An antibody approaching this site on a carrier domain-containing protein from Eubacteriales faced a mixed chemical problem. Acidic side chains, which are costly to strip of water without a polar partner, lay among aromatic and aliphatic groups on a surface of helices and loops. The binder was an antibody Fv. Its residues are marked HC (heavy chain) or LC (light chain), unmarked residues are the target's, and numbering is sequential along each chain. All structures and outcomes were computed, and none was checked by experiment.

Target sequence: MNTFVLDFIEKNNLVKINSIDESLFLKGKIQQSFFMYLIIEIEDKYGISFEDEELVIENFDTIQLIESMVICKLEKS

Starting design: VH: EVQLEESGPELVRPGTSVKISCKASGYPFTNNKIGWVKQRPGHGFEWIGDIHPGDGRTTNNEKFRGKAILTADTSSSTAYMQLSSLTSEDSAVYFCARIGRRSSSFSYWGQGTSVTVSS VL: DIVLTQAAFSNPVTLGASASISCRSSKSLLNSNGITMLYWYLQKPGQSPQLLIYQASYRASGAPDRFSGSGSGTDFTLRISRVEAEDVGVYYCAQSLESPTTFGGGTKLEIK

Folding the sequences together gives this model.
Amino acid sequence: MNTFVLDFIEKNNLVKINSIDESLFLKGKIQQSFFMYLIIEIEDKYGISFEDEELVIENFDTIQLIESMVICKLEKS
Amino acid sequence: EVQLEESGPELVRPGTSVKISCKASGYPFTNNKIGWVKQRPGHGFEWIGDIHPGDGRTTNNEKFRGKAILTADTSSSTAYMQLSSLTSEDSAVYFCARIGRRSSSFSYWGQGTSVTVSS
Amino acid sequence: DIVLTQAAFSNPVTLGASASISCRSSKSLLNSNGITMLYWYLQKPGQSPQLLIYQASYRASGAPDRFSGSGSGTDFTLRISRVEAEDVGVYYCAQSLESPTTFGGGTKLEIK
Repeated sequence: MNTFVLDFIEKNNLVKINSIDESLFLKGKIQQSFFMYLIIEIEDKYGISFEDEELVIENFDTIQLIESMVICKLEKS
Repeated sequence: EVQLEESGPELVRPGTSVKISCKASGYPFTNNKIGWVKQRPGHGFEWIGDIHPGDGRTTNNEKFRGKAILTADTSSSTAYMQLSSLTSEDSAVYFCARIGRRSSSFSYWGQGTSVTVSS
Repeated sequence: DIVLTQAAFSNPVTLGASASISCRSSKSLLNSNGITMLYWYLQKPGQSPQLLIYQASYRASGAPDRFSGSGSGTDFTLRISRVEAEDVGVYYCAQSLESPTTFGGGTKLEIK
């Protein structure tokens, strides 16, 4: 459905994501310092804003979780 | 897709007022501030101010105090800038831009509104 | 107010060569969280500005990967590898550390 997030992560980290439920941050595939860069790009791409309470790496640790967060924010708008 | 559409060009007389609109689409309008920027031919950019559409709160460049008034209408997803007491110094292209909440960048821009104050 | 200084013209470059555009700030742009509040915009002829680089070195998703930003404190550089004809325009730095937000005077990229 949404290839932006996948393409952004793969290009900027020079990695291949093999499934939508693969851990991105918590198992060390991607540096945690990338997290806020990813959040900013998602917010700008979709015109959404996450609450500070939502900005916990565990909520964004897979492609599936990221897409769920984005969809939730778009529906509440 | 995020889009900002500004109102069309204005040719106006000195001493009058003009109101420029900036209609936002493709995102929840109240999530981001809208900034306004002036560009004169051959000059750089001057920030006029910004507005948070949800509560109408503004941050204004002191140089434009009394010149520019920023408002927003959440029901139409439109931000406005009214310029008053127009002089030739106000002849410029005026852009609206959406301000990234975390980046503080002007990430999306309107197409610009040309205002010409004829003498 | 923070003053950002840019040369009005770049050194002319040939297509495919690299270019560098400089911006100098009248004070450090590093905020209390360690984030450098420096931004680069490109305005192509007849178009609205577009964001290229935010917070000194982060490339906006709409910017080609041949653009990069570097620098810290008061001296900043935008680099363009493999310059293309579509890169013609005026490049502006901007800061959002302090109100009022200010812009550099712009540097016009010239291709010989």

In the starting model, which served as the first lead, HC Arg98 and HC Arg102 formed salt bridges with target carboxylates. The LC CDR-L2 region lay against Tyr37, Ile40 and Glu41, and CDR-H1 reached Gly47 and Ser77.

## Variant 1

Changing LC glutamine 55 to isoleucine ranked far worse than the starting design. The CDR-L2 glutamine had only grazed target Ile40, and the variant could not be placed reliably on the target. So small an original contact did not explain the loss.

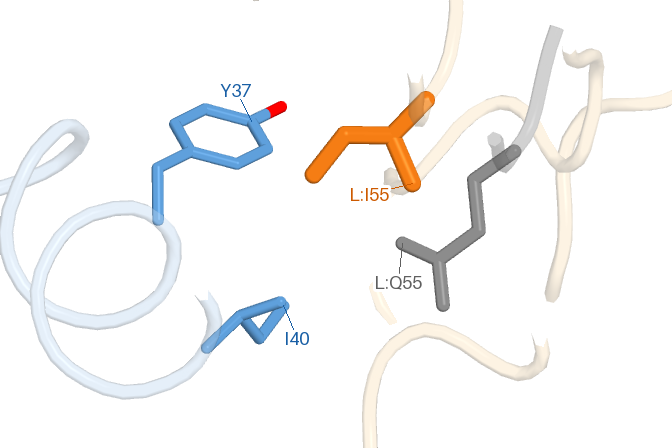
LC glutamine 55 to isoleucine near Tyr37 and Ile40, with the old side chain gray, the new one orange and target residues blue. Each close-up shows one of several predicted models, with close polar atoms joined by dashes; a bond that most other predictions lack is treated as absent in the text.

## Variant 2

LC glutamine 55 to glutamate ranked worse. The marginal contact with Ile40 was unchanged. Turning an amide into a carboxylate preserves shape, so the added negative charge may have been unwelcome near this acidic surface.

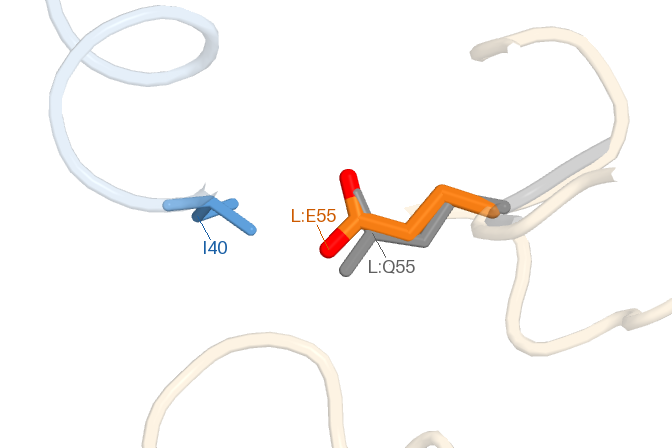
LC glutamine 55 to glutamate beside target Ile40.

## Variant 3

With HC arginine 101 changed to lysine in CDR-H3, the ranking was about the same. Both side chains rested against Ser49, suggesting that this contact did not need a guanidinium group.

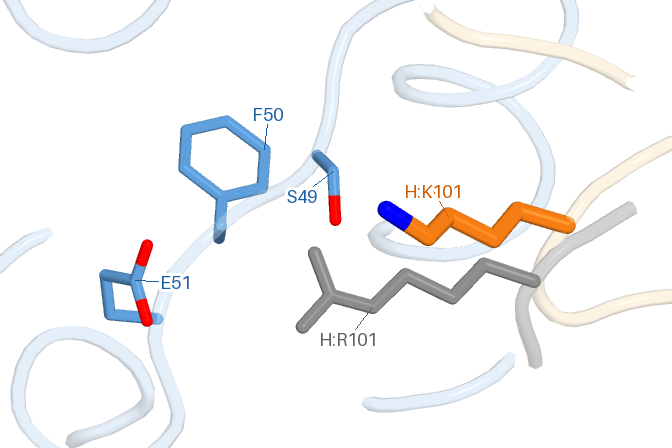
HC arginine 101 to lysine near target Ser49, Phe50 and Glu51.

## Variant 4

HC arginine 102 to tyrosine ranked far worse. The arginine had lain against Ile40 and Glu43, formed salt bridges with Glu43 and Asp52, and hydrogen-bonded to the Phe50 backbone. No dependable binding mode emerged with tyrosine, probably because a rigid, neutral ring could not replace a flexible chain with a charged tip.

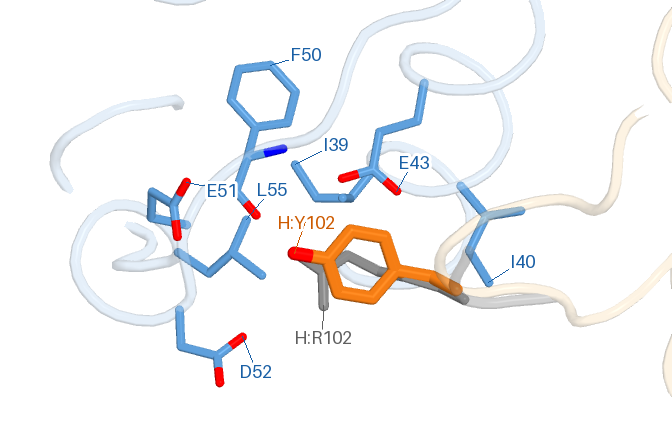
HC arginine 102 to tyrosine, overlaid on the earlier pose near target Ile40, Glu43, Phe50 and Asp52.

## Variant 5

The change of HC serine 103 to aspartate ranked far worse. This CDR-H3 serine had sat at the edge of contact with Ile40 and Asp44, and the variant's placement was uncertain. Aspartate plausibly brought both extra bulk and a repelling charge close to Asp44.

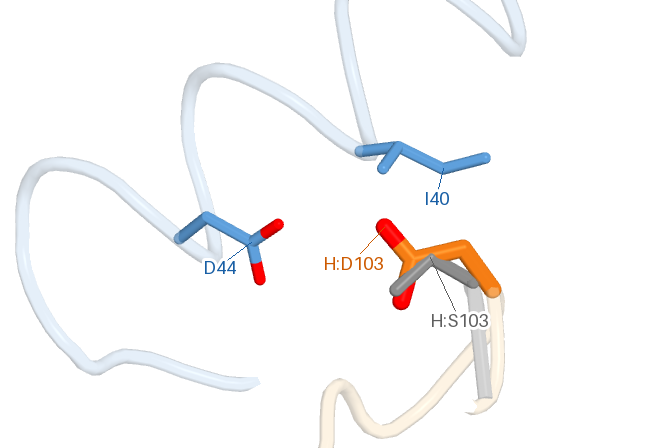
HC serine 103 to aspartate, overlaid on the earlier pose beside target Ile40 and Asp44.

## Variant 6

HC asparagine 32 to leucine ranked better and became the current lead. The CDR-H1 asparagine had made no consistent target contact, whereas leucine settled against Gly47, and HC Pro28 gained contact with Leu74. Glycine leaves its backbone exposed, which likely offered leucine a surface for close packing.

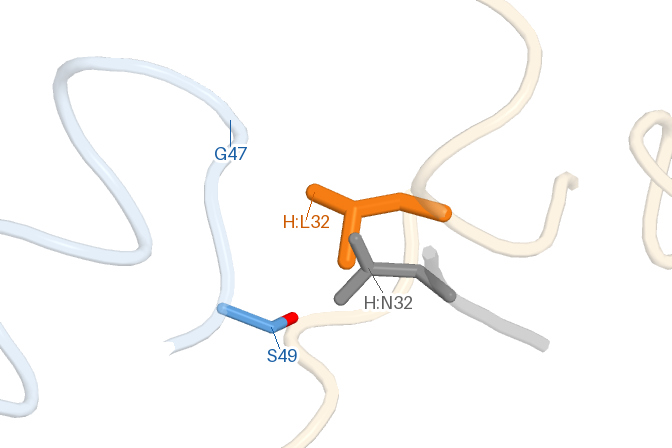
HC asparagine 32 to leucine near target Gly47 and Ser49.

## Variant 7

Together, HC arginine 98 to valine, HC serine 103 to histidine and LC tyrosine 58 to valine ranked far worse. In the current lead, both HC residues hydrogen-bonded to Asp44, the arginine to its backbone, while LC Tyr58 leaned on Tyr37. The variant lacked a reliable pose, and the loss could not be assigned to one change.

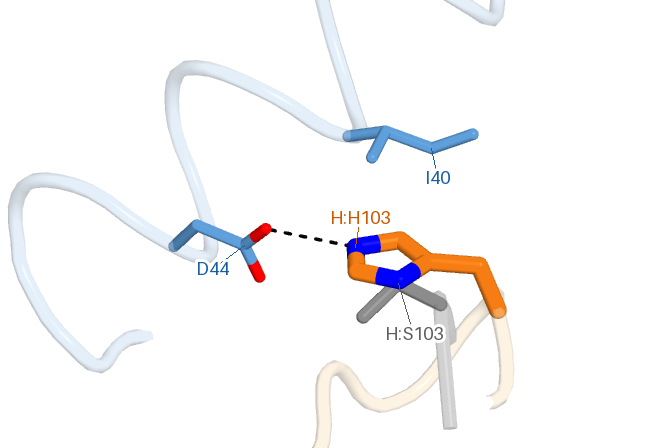
HC serine 103 to histidine beside target Ile40 and Asp44.

## Variant 8

A variant pairing HC asparagine 31 to phenylalanine with HC tyrosine 108 to phenylalanine ranked far worse. HC Phe31 traded a hydrogen bond to the Gly47 backbone for packing on Ile48, Ser49 and Ser77, and HC Phe108 lost the tyrosine's faint contact with Asp44 and Lys45. HC Pro28, HC Arg101 and HC Ser107 gained contacts, while LC Ser61 left Phe8. The added packing apparently failed to offset the lost interactions.

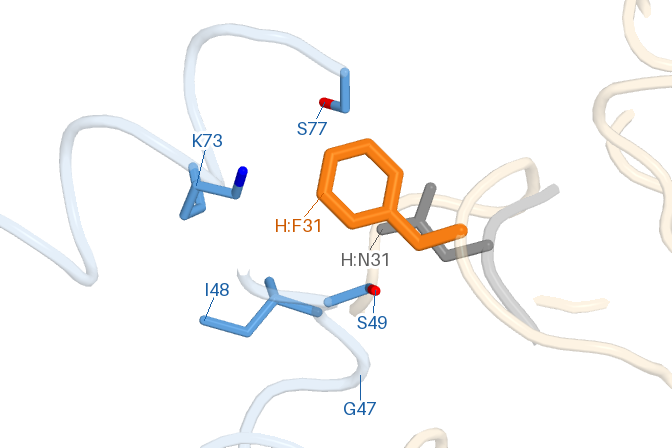
HC asparagine 31 to phenylalanine near target Gly47, Ile48, Ser49 and Ser77.

## Variant 9

HC arginine 102 to valine, HC serine 103 to isoleucine and LC tyrosine 54 to leucine jointly ranked far worse. The aliphatic replacements could supply neither the salt bridges of HC Arg102 nor the hydrogen bonds from HC Ser103 to Asp44 and from framework LC Tyr54 to Glu41. No credible complex was predicted, perhaps because several carboxylates lost partners at once.

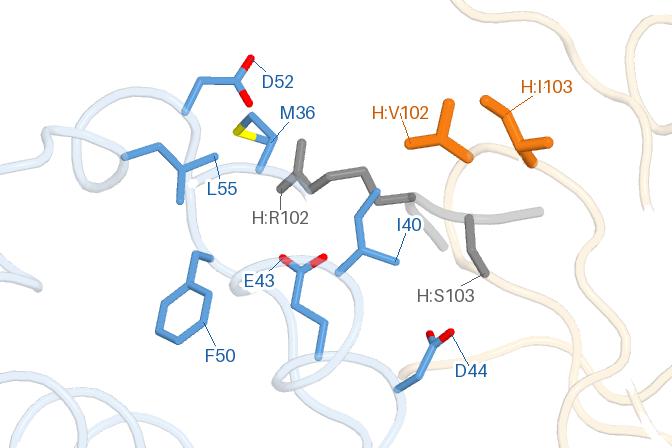
HC arginine 102 to valine and serine 103 to isoleucine, overlaid on the earlier pose near target Ile40, Glu43, Asp44 and Asp52.

## Variant 10

HC arginine 101 to serine left the ranking essentially level. A hydrogen bond to Ser49 replaced packing against it, while LC Ser61 lost its Phe8 contact and its backbone hydrogen bond to Glu41. Positive charge seemed dispensable at HC position 101. The current lead was kept.

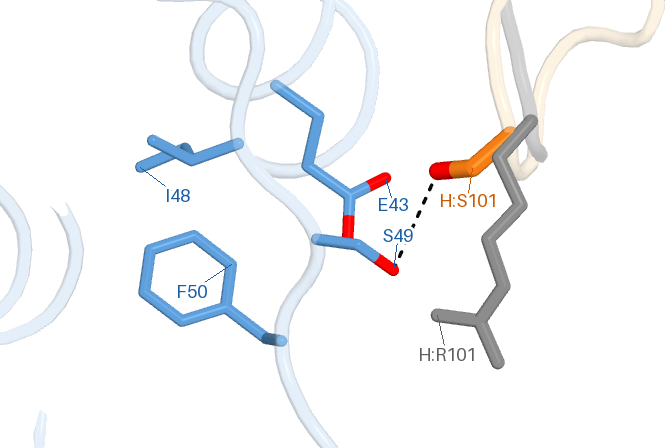
HC arginine 101 to serine near target Glu43, Ser49 and Phe50.

## Variant 11

Combining HC tyrosine 27 to leucine with LC tyrosine 54 to tryptophan ranked far worse. HC Tyr27 had covered Gly47, and LC Tyr54 had packed against Tyr37, Ile40 and Glu41 while hydrogen-bonding to the last. The variant found no convincing orientation. Tryptophan's larger ring and missing hydroxyl may have contributed, although neither change was tested alone.

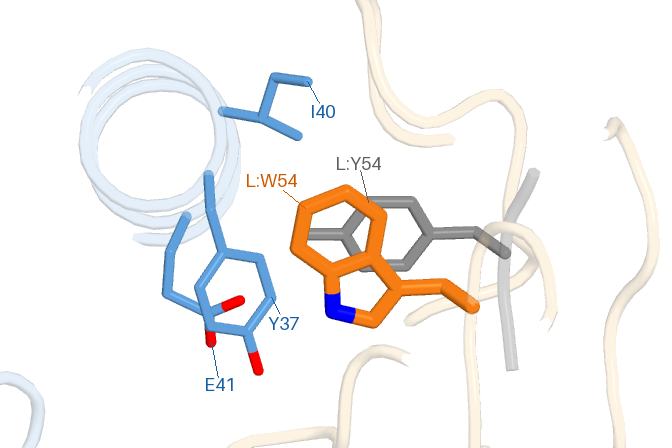
LC tyrosine 54 to tryptophan near target Tyr37, Ile40 and Glu41.

## Variant 12

LC isoleucine 35 to threonine with LC alanine 60 to arginine ranked better, and both changes entered the current lead. LC position 35, in CDR-L1, had no persistent target contact before or after. In CDR-L2, the alanine had merely brushed Glu41, but arginine reached Asp44 and formed a salt bridge. HC Arg101 also gained a hydrogen bond to the Phe50 backbone. The new charge pair was a plausible explanation, though it was not isolated.

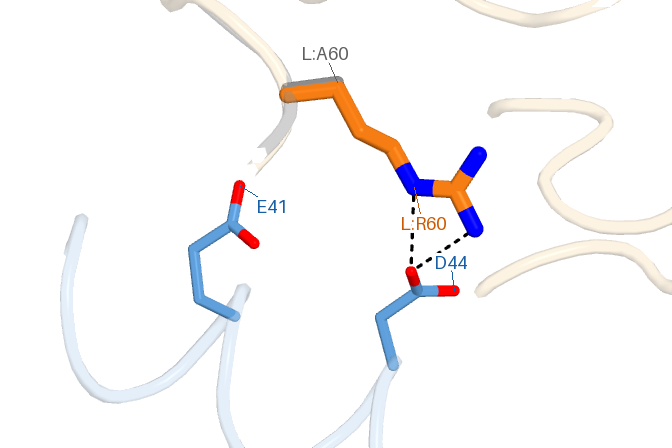
LC alanine 60 to arginine near target Glu41 and Asp44.

## Variant 13

Returning LC arginine 60 to alanine, alongside LC threonine 101 to isoleucine, ranked worse. The Asp44 salt bridge gave way to a slight touch on Glu41, and LC Ser61 lost contact with Phe8. LC position 101, in CDR-L3, made no steady contact in either form. This supported a role for LC Arg60, although the second change could have acted indirectly.

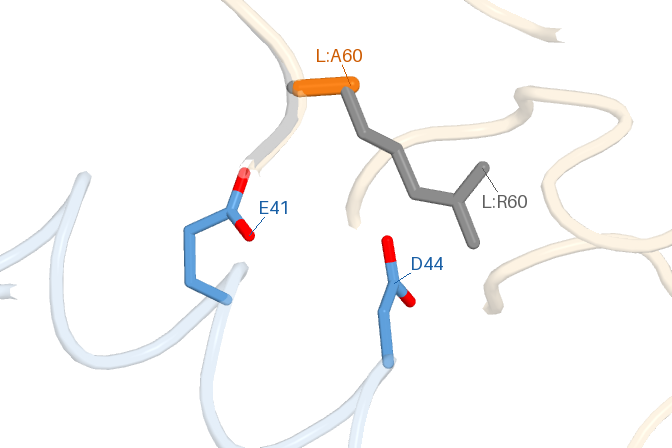
LC arginine 60 to alanine near target Glu41 and Asp44.

## Variant 14

Applied to the current lead, HC arginine 101 to serine made no appreciable difference to the ranking and was not retained. A hydrogen bond to Ser49 replaced both the packing on that residue and the bond to the Phe50 backbone, apparently an even exchange.

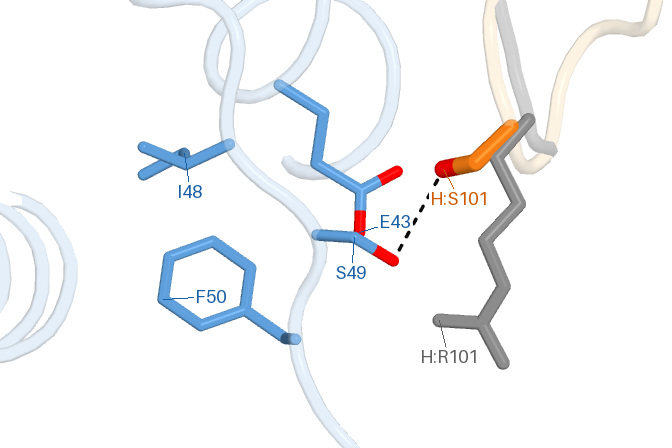
HC arginine 101 to serine near target Glu43, Ile48, Ser49 and Phe50.

## Variant 15

HC arginine 101 to serine, HC arginine 102 to lysine and LC serine 61 to asparagine together ranked better, giving a new current lead. HC Ser101 hydrogen-bonded to both Glu43 and Ser49. HC Lys102 gave up the Asp52 salt bridge but kept the arginine's other contacts and added Ile39 and Leu55, suggesting that its slimmer chain suited these aliphatic neighbors. LC Asn61 kept the packing on Phe4 and Phe8 and the main-chain hydrogen bond to Glu41, losing the serine's side-chain bond. Serine alone had been neutral at HC position 101, so the gain probably involved the other changes or their combination.

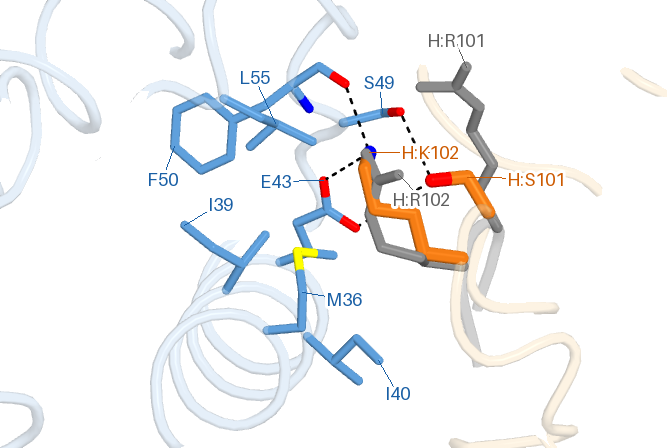
HC arginine 101 to serine and arginine 102 to lysine near target Ile39, Ile40, Glu43, Ser49, Phe50 and Leu55.

## Variant 16

The combination of HC leucine 32 to isoleucine, HC serine 101 to tyrosine and LC asparagine 61 to glycine ranked far worse. HC Ile32 still met Gly47, but HC Tyr101 lost both hydrogen bonds and scarcely reached Ser49. LC Gly61 kept its backbone bond to Glu41 but had no side chain to cover Phe4 and Phe8. New contacts from HC Pro28 to Gly47 and HC Lys102 to Met36 apparently did not compensate.

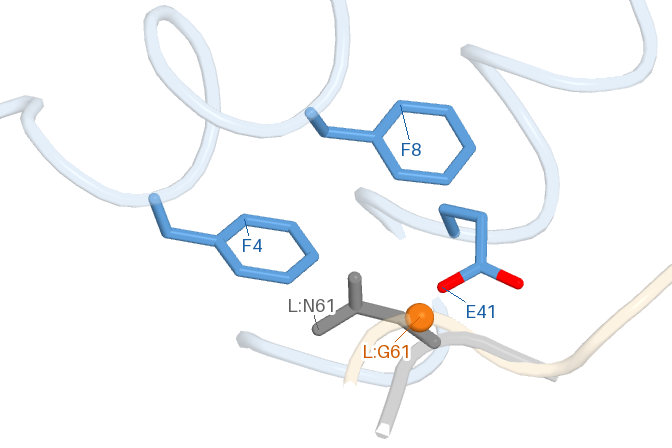
LC asparagine 61 to glycine near target Phe4, Phe8 and Glu41.

## What the predictions favored

Variant 15 was the best design overall, ranking far better than the start with a confidently predicted interface. It carried HC Leu32, Ser101 and Lys102, and LC Thr35, Arg60 and Asn61.

Final design: VH: EVQLEESGPELVRPGTSVKISCKASGYPFTNLKIGWVKQRPGHGFEWIGDIHPGDGRTTNNEKFRGKAILTADTSSSTAYMQLSSLTSEDSAVYFCARIGSKSSSFSYWGQGTSVTVSS VL: DIVLTQAAFSNPVTLGASASISCRSSKSLLNSNGTTMLYWYLQKPGQSPQLLIYQASYRRNGAPDRFSGSGSGTDFTLRISRVEAEDVGVYYCAQSLESPTTFGGGTKLEIK

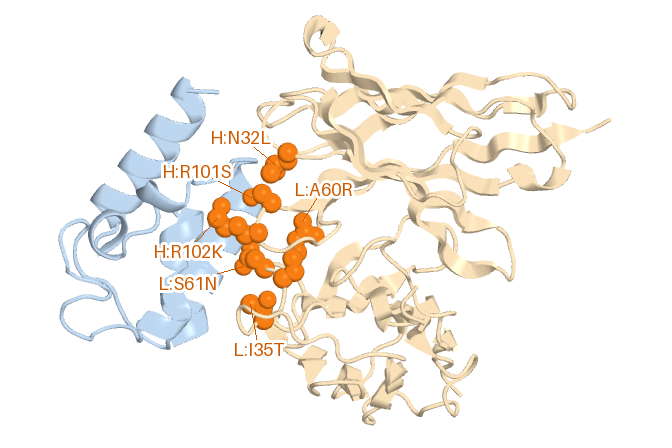
The final complex, with the target pale blue, the binder pale orange and side chains differing from the start as orange spheres.

The predictions favored positive and hydrogen-bonding partners for the target's acidic helix. Asp44 paired with HC Arg98 and LC Arg60 and accepted a hydrogen bond from HC Ser107. Glu43 paired with a long, flexible cation at HC position 102, and Glu41 bonded to LC Tyr54 and the backbone of LC position 61.

Around these anchors, the preferred models placed HC Leu32 and HC Tyr27 over Gly47, kept HC Asn31 bonded to that glycine's backbone, set LC Tyr58 against Tyr37, and retained a side chain at LC position 61 to meet Phe4 and Phe8. HC position 101 tolerated arginine, lysine or serine.

The predictions argued against adding carboxylates at LC position 55 or HC position 103, where glutamine and serine outranked every replacement tried. They also disfavored removing the charge at HC position 102 and, more tentatively because those changes came in groups, replacing LC Tyr54 or trading hydrogen bonds for hydrophobic bulk.